The target is a methyltransferase from unclassified Chloroflexota.

Target sequence: MVHALKEAYRILTPNGTMMDMRPLSVDVPLEIIHTGGRDNAGMIDTSPGIEFDVAAEDAIASVLKEGLFFERNVENFDFTLFWKSIRAMQAYIEEKWKDDVIISEEVWRQAKKLLKMYRPQSKIRVGIQMKMGKYEKLG

Starting binder sequence: MKIKFDLPGGLKTPDGEEVDPEEPSAALALLVVIINFFDEDLRKDAEKIIEKARKKIEKYKDDEEKQKKIVEEAIEELEKIVKDNNIIILVH

The predicted pose of the binder on its target:
Amino acid sequence: MVHALKEAYRILTPNGTMMDMRPLSVDVPLEIIHTGGRDNAGMIDTSPGIEFDVAAEDAIASVLKEGLFFERNVENFDFTLFWKSIRAMQAYIEEKWKDDVIISEEVWRQAKKLLKMYRPQSKIRVGIQMKMGKYEKLG
Amino acid sequence: MKIKFDLPGGLKTPDGEEVDPEEPSAALALLVVIINFFDEDLRKDAEKIIEKARKKIEKYKDDEEKQKKIVEEAIEELEKIVKDNNIIILVH
């Protein structure tokens, strides 16, 4: 993490901007959306990602303390992920979230049940909390 | 400098549009979120790039490969204005 931040510092010219966008490790519901609303299939356990979040925050704090960057703005925002099937979501998790989340067999079973119940207009929905930081290069 | 959008593709746009995470156009949704954090002049230039891409994709709704190419071209255009404005974007 620190290496990537220092590489960004090296590449930017003075007064350049580094924007850092990352998900937060906060447990969120796996929901099934349909024309009648949203049903909760269970919670996604994001605790495996907490170590990476702490390391990332420590790395940012380090480069600020070293005087490499000045923090201009930090904002939290939400974004929503959708999948049409269990298989599509599982493929995404394996590729992008392999070590970041745990979804229990019971949650998967409930999600499959709810998807079938509301076919063909049902989708899997996950709302992710996100953080955007804007930093200005010093020097 | 290159922006890599390794997206789930299901980001809900600021105007509330839902984007199918398996569609090539899903990458544009994350771009919309990112450019909202740009300064006004840069944001307006970036919005033009994204809107042009959205209109092209509508013409080719049934052609996934053409949609992927349109998205790649929009990302390349956006990468150029980001680089020209001395910005690096890290997406995790």
């Amino acid at each position: 993490m620190v290496h990537a931040l220092k590489e960004a510092y090296r590449i930017l010219t003075p007064n350049g901007t580094m924007m850092d966008m990352r998900p937060l490790s906060v447990d969120v519901p796996l929901e099934i959306i349909h024309t009648g609303g949203r049903d909760n299939a269970g919670m996604i356990d994001t605790s495996p990602g907490i170590e990476f979040d702490v390391a990332a925050e420590d790395a940012i704090a380090s480069v600020l303390k070293e005087g490499l960057f000045f923090e201009r703005n930090v904002e939290n925002f939400d974004f929503t992920l959708f999948w049409k099937s269990i298989r599509a979501m599982q493929a995404y998790i394996e590729e992008k979230w392999k070590d970041d989340v745990i979804i229990s067999e019971e949650v998967w079973r409930q999600a499959k049940k709810l998807l079938k119940m509301y076919r063909p207009q049902s989708k899997i929905r996950v709302g992710i909390q996100m953080k955007m930081g804007k930093y200005e290069k010093l020097g | 400098m290159k922006i890599k959008f390794d997206l789930p593709g299901g980001l809900k746009t600021p105007d509330g549009e839902e984007v199918d995470p398996e569609e090539p156009s899903a990458a544009l949704a994350l771009l919309v979120v990112i450019i909202n954090f740009f300064d006004e002049d840069l944001r307006k230039d970036a919005e033009k790039i994204i809107e042009k891409a959205r209109k092209k994709i509508e013409k080719y709704k049934d052609d996934e490969e053409k949609q992927k190419k349109i998205v790649e071209e929009a990302i390349e255009e956006l990468e150029k204005i980001v680089k020209d404005n001395n910005i690096i974007i890290l997406v995790h």

All structures and effects described here come from computation, not from experiment.

## Design 1

With P8M, K12N and F37L, the binder's predicted engagement with the target fades sharply. F37, in the binder's first helix, lies against target E75, F77 and M132. Leucine keeps only the M132 packing and a backbone hydrogen bond to target K134, and the pose shifts. It may cover this patch less well than a broad ring, though the loop changes, which add almost no contact, could also contribute. The starting binder remains the parent.

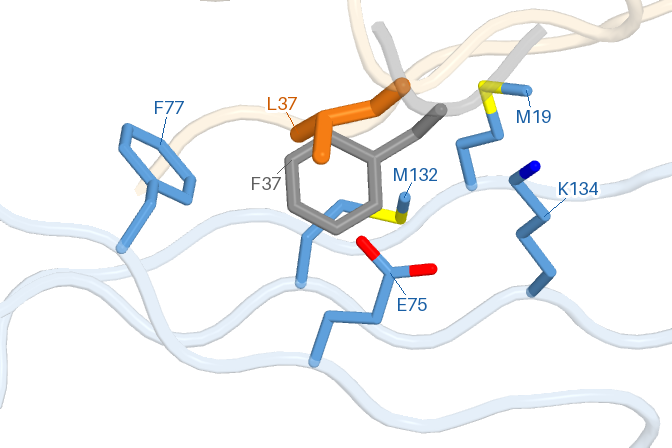
F37L near target E75, F77 and M132, with the old side chain gray, the new one orange and target residues blue. Each close-up shows one of several predicted models, with close polar atoms joined by dashes; the description keeps to bonds found in a majority of the models.

## Design 2

Modeled here are P21A, E22T and I88V, which appear to enhance binding. In a binder loop, P21 only grazes target F82, whereas A21 forms a backbone hydrogen bond with it and packs against target L81, W83 and Y92. Replacing proline frees a backbone NH and relaxes the chain, which may let the loop settle. Neighboring T22 brushes target W83 and A88. On the binder's strand, V88 retains isoleucine's packing against target A8, I11 and L12. All three changes carry forward in the new parent.

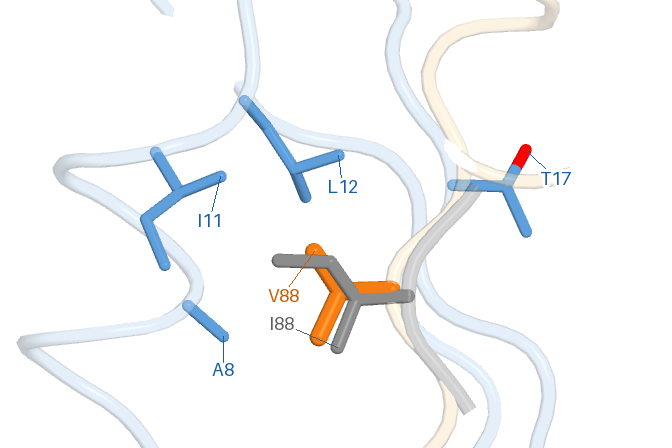
I88V beside target A8, I11 and L12.

## Design 3

Here is the prediction for L7I, K12D and V33I: binding is flat. Binder loop positions 7 and 12 make no lasting contact before or after. In the first helix, I33 meets target F77 and F79 just as valine does, so the extra carbon seems to add little. The parent stays.

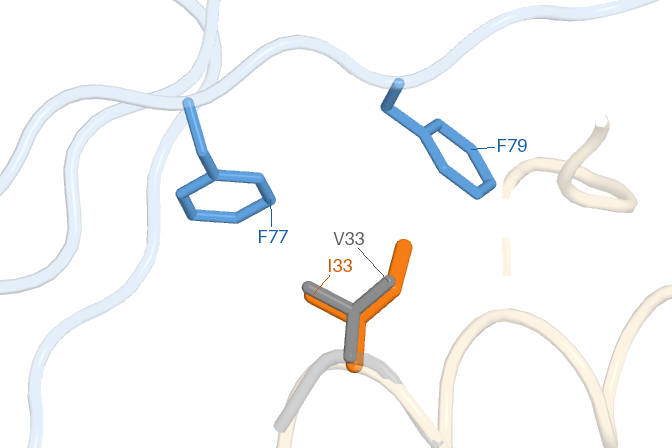
V33I beside target F77 and F79.

## Design 4

The F5N, A21L, L90D variant's modeled engagement with the target declines. On the binder's strand, D90 keeps its backbone bonds to target M19 and M21, but gives up leucine's packing on M18 and brings a negative charge close to target D20, a likely repulsion. In the loops, L21 loses alanine's hold around target F82, and N5 loses phenylalanine's contact with target E75. The pose shifts, any of these losses could matter, and the parent is kept.

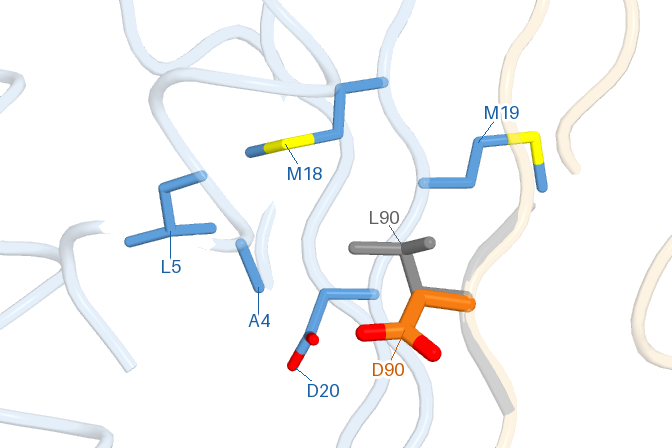
L90D near target M18, M19 and D20.

## Design 5

The model next takes E18D, I34Y and F37H, which appear to impair binding. In the first helix, H37 hydrogen-bonds to target E75 and reaches M19 but leaves F77, while Y34 adds target M132 to its M21 contact. The shorter D18 rests on target F82 in place of the loop's salt bridge to K123. Binder V33 and V91 also lose packing. The new contacts seem not to repay these losses, and nothing carries forward.

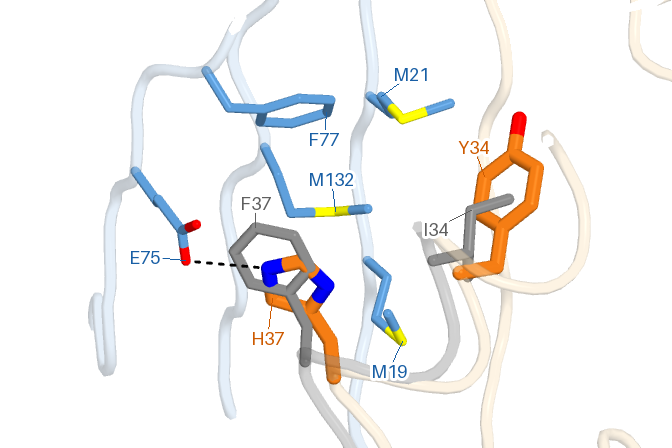
F37H and I34Y among target M19, M21, E75, F77 and M132.

## Design 6

For F5N, I34P and F38K, the computed call is that binding is far down. P34 touches more target residues than isoleucine, but proline tends to distort a helix, and nearby binder F37 loses target F77 and its backbone bond to K134. Just past the helix, K38 trades phenylalanine's nonpolar contact with target M19 for one with T17. N5 again leaves target E75. The parent stands.

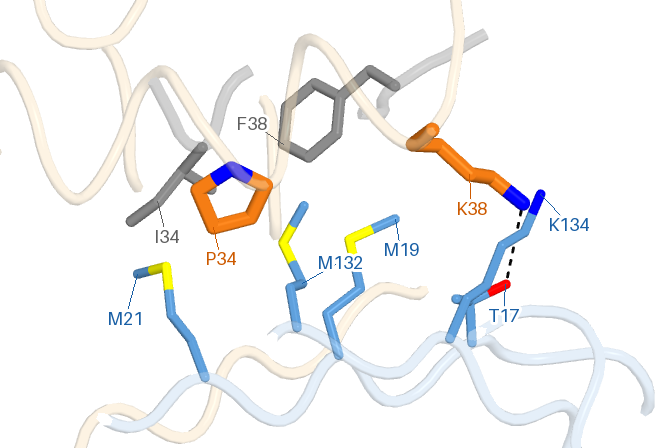
I34P and F38K near target T17, M19, M21 and M132.

## Design 7

The T13S, I34Q, V88Y variant's engagement likely fades in the model. The contacts explain little: loop residue S13 stays off the target, Q34 still meets target M21, and Y88 keeps valine's partners. Only a hydrogen bond from binder H92 to target R22 disappears. A polar amide against methionine, or a bulky ring against the target's helix, may fit less comfortably. The parent is unchanged.

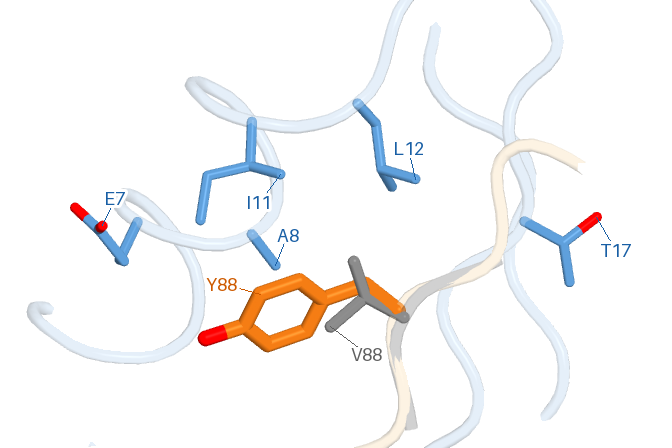
V88Y beside target A8, I11 and L12.

## Design 8

What is modeled in this case is L7M, F37M and V88N, and the set appears to impair binding severely. N88 preserves the strand's backbone bonds but loses target I11, leaving a polar group against nonpolar A8 and L12. Flexible M37 moves off target E75 and F77 toward M19, N73 and K134, and M7 makes no lasting contact. Lost hydrophobic fit at 88 and lost ring packing at 37 are both plausible causes. None of this is retained.

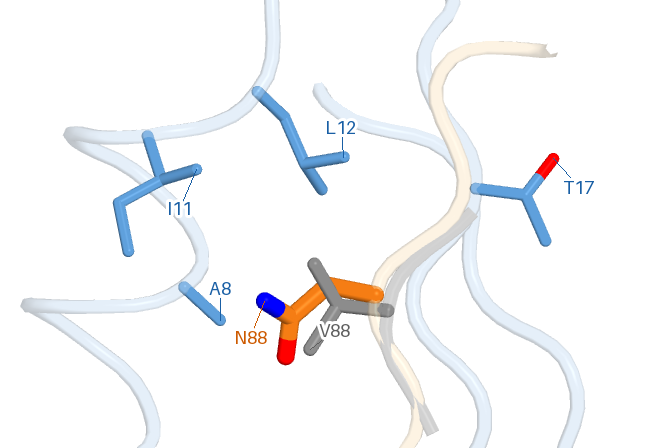
V88N beside target A8, I11 and L12.

## Design 9

Here is the predicted call for L7R, T13V and F37Y: binding is level. Neither loop change engages the target. Y37 loses target F77 but still packs against E75 and M132, keeps the backbone bond to K134 and adds a hydrogen bond to E75. Set beside leucine, histidine and methionine, this suggests that a large aromatic ring suits the position, although each comes with other changes. The parent stays.

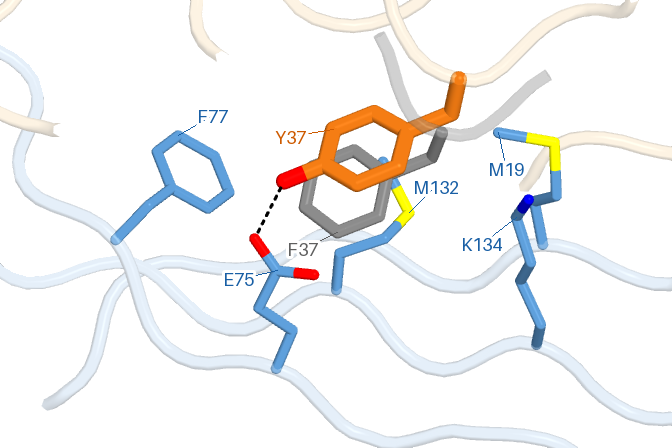
F37Y near target E75, F77, M132 and K134.

## Design 10

With F38E, N86S and V88W, predicted engagement falls steeply, and the binder cannot be placed reliably. In the parent, N86 sits just before the strand, hydrogen-bonding to the side chain and backbone of target T13 and packing on G16. Serine may be too short for this, tryptophan too large for valine's place, and glutamate a poor partner for target M19. These remain guesses without a dependable pose, and the parent is kept.

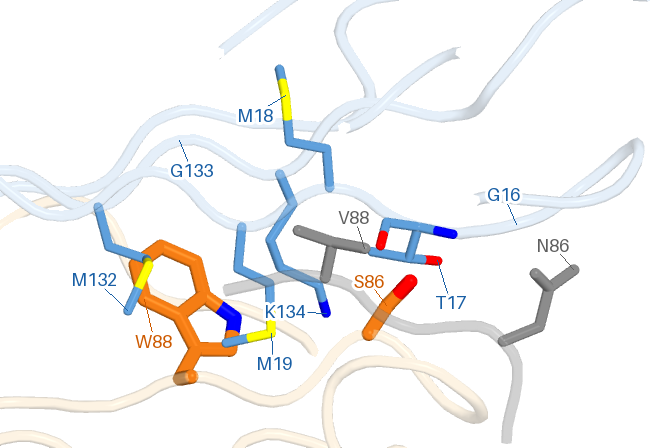
V88W and N86S laid onto the parent's pose, near target G16, T17 and M19.

## Design 11

In the model, L11Y, N86L and V88Y appear to weaken binding greatly. L86 keeps the backbone bond to target T17, but its side chain cannot make asparagine's hydrogen bonds to T13. Y88 now loses its backbone pairing and merely grazes target M19, and binder L90 leaves target M18. Since Y88 stays paired in design 7, losing N86 may help unseat the strand. Loop residue Y11 only skims target T80 and F82. The parent stands.

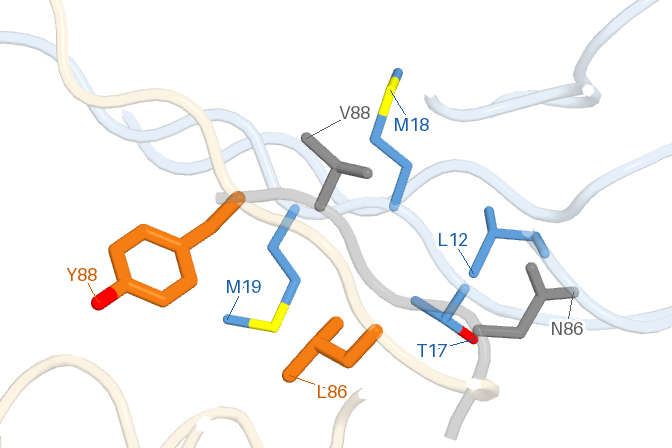
V88Y and N86L near target L12, T17 and M19, with the old binder laid onto the new pose.

## Design 12

The forecast for K12Y, D20G and N86L is that binding is sharply down. L86 again gives up target T13, this time also losing the backbone bond to T17 and packing against T17 and M19 instead. The pose shifts, and binder L30, I87 and V88 lose packing. In the loops, Y12 gains a hydrogen bond to target R125, while G20 drops light contacts with target F82 and K84. The result again points toward N86 as an anchor, and nothing carries forward.

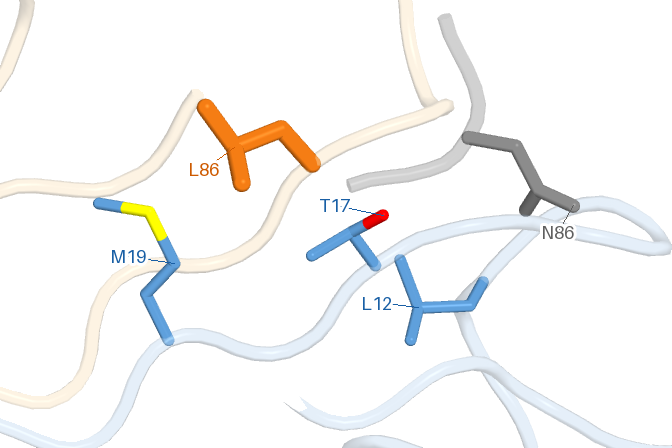
N86L near target L12, T17 and M19, with the old binder laid onto the new pose.

## Design 13

The L7K, V82K, I89V variant's modeled engagement with the target intensifies. K7 forms a salt bridge from the loop to target E75, where leucine makes no lasting contact. Strand residue V89 still packs on target M19, and K82, in the third helix, stays off the target. Elsewhere, binder E18 gains a backbone hydrogen bond to target K123, and binder D20 packs on target W83 and bonds to the K84 backbone. Charge pairing and a better seated loop may both help. This becomes the parent, with all three changes.

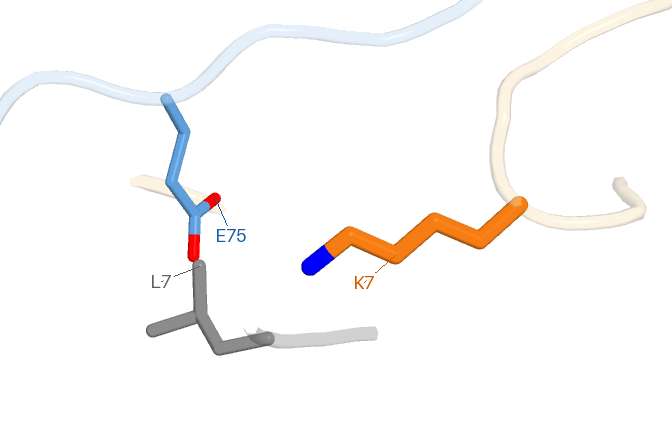
L7K beside target E75, with the old binder laid onto the new pose.

## Design 14

Modeled next are D20N, D39N and L90V, which appear to impair binding. Both loop changes remove a negative charge: N39 loses aspartate's salt bridge to target K134, and N20 moves from target W83 and K84 to F82. Binder A21 also loses target W83 and Y92. V90 keeps leucine's packing on target M18 and its backbone bonds, so the loop changes look the likelier cause. The parent is unchanged.

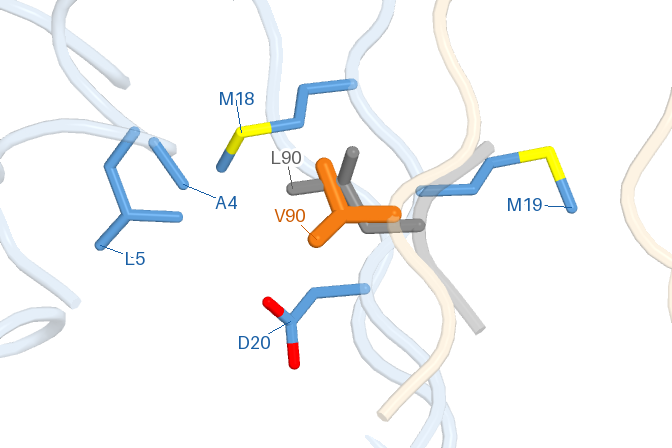
L90V near target M18, M19 and D20.

## Design 15

Here is the computed call for F5P, D15S and V33A: binding is flat. In this parent, loop positions 5 and 15 have no lasting target contact, and the changes create none. A33 keeps target F77 and releases F79, suggesting that the helix needs little bulk here. The parent stays.

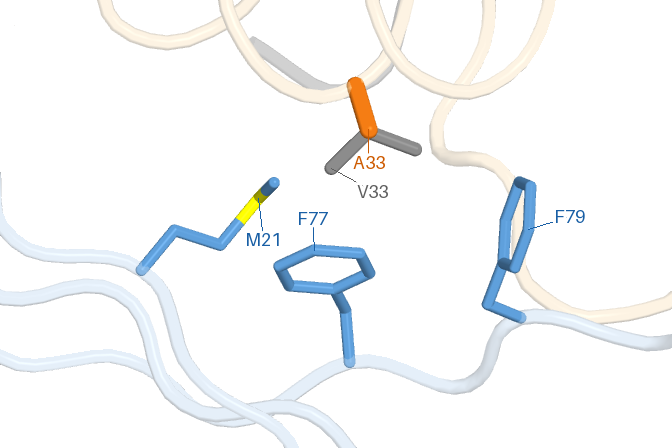
V33A beside target F77 and F79.

## Design 16

With K7R, L30Q and V33S, predicted engagement remains about steady. R7 loses lysine's salt bridge to target E75, which cautions against crediting that bridge alone for design 13. In the first helix, Q30 keeps leucine's contacts with target M21 and F79, and S33 keeps only F77. These positions seem to tolerate some polarity. The parent is retained.

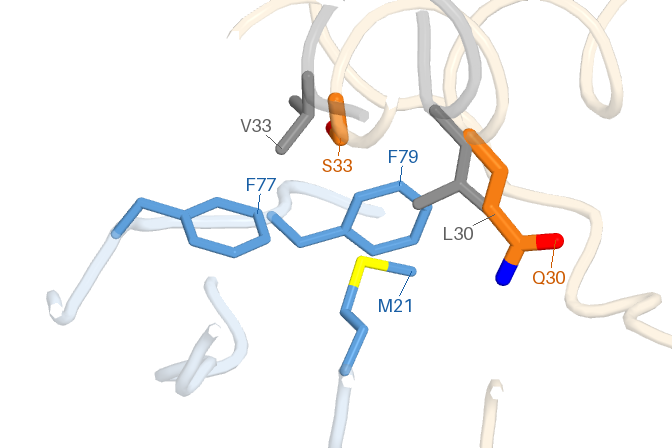
V33S and L30Q near target M21, F77 and F79.

## Design 17

What is modeled here is A21L, I34L and I87N, and binding appears to suffer heavily, with no trustworthy pose. Leucine may be too large for alanine's place against target L81, W83 and Y92, as design 4 also suggests. L34 reshapes a helix contact with target M21, and N87 makes a lightly contacting strand position polar. Their effects cannot be separated, and the parent stands.

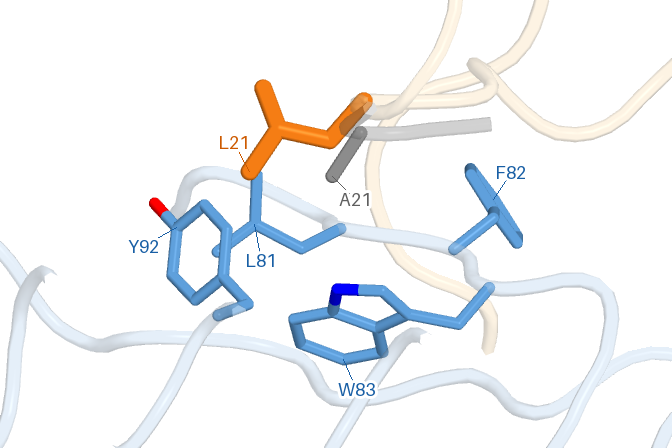
A21L laid onto the parent's pose, near target L81, F82, W83 and Y92.

## Design 18

For F38K, N86D and L90H, the prediction is that binding is far down, and no convincing pose emerges. K38 and H90 put charged or polar groups where the parent packs against target M19 and M18. D86 resembles asparagine in shape but lacks its side-chain hydrogen-bond donor, which may matter at target T13. None of the changes is kept.

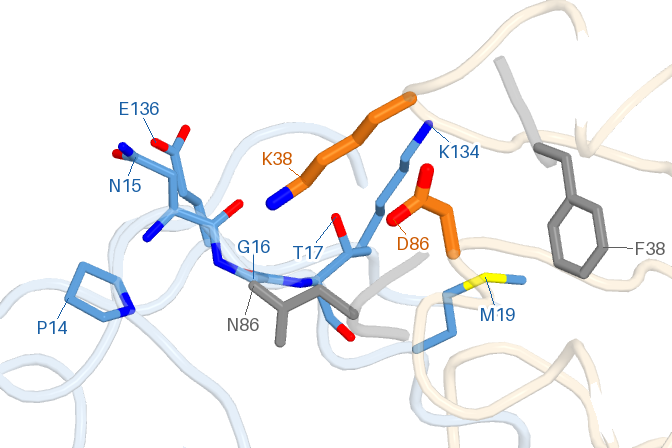
N86D and F38K laid onto the parent's pose, near target G16, T17 and M19.

## What the predictions favor

Design 13 is the best overall, carrying L7K, P21A, E22T, V82K, I88V and I89V. It has a confidently modeled interface and is predicted to bind better than the start.

Final binder sequence: MKIKFDKPGGLKTPDGEEVDATEPSAALALLVVIINFFDEDLRKDAEKIIEKARKKIEKYKDDEEKQKKIVEEAIEELEKIKKDNNIVVLVH

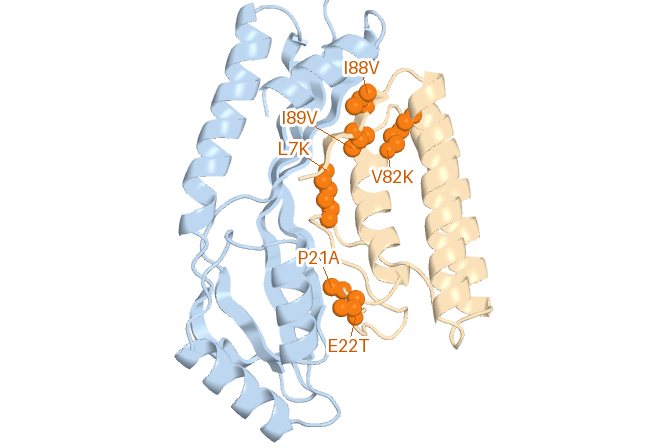
The final complex, with the target pale blue, the binder pale orange and side chains that differ from the start as orange spheres.

Since changes come in groups, preferences at single positions are inferences. The predictions favor a binder strand paired along target T17, M19 and M21, with N86 bonding to target T13 at one end and H92 to target D20 and R22 at the other. Between them, they favor valine or isoleucine at 88 and 89, and a nonpolar side chain such as leucine at 90.

Around the first helix, the target's methionines appear to suit binder I34, F38, and phenylalanine or tyrosine at 37, while 30 and 33 are more forgiving. In the loops, the models favor a small alanine at 21 and aspartate at 20 by target L81 to K84, and aspartate at 39 opposite target K134. Lysine at 7 is compatible but seems dispensable.

The predictions argue against replacing N86, large or polar residues at 88, negative charge at 90, proline at 34, charge at 38 and leucine at 21.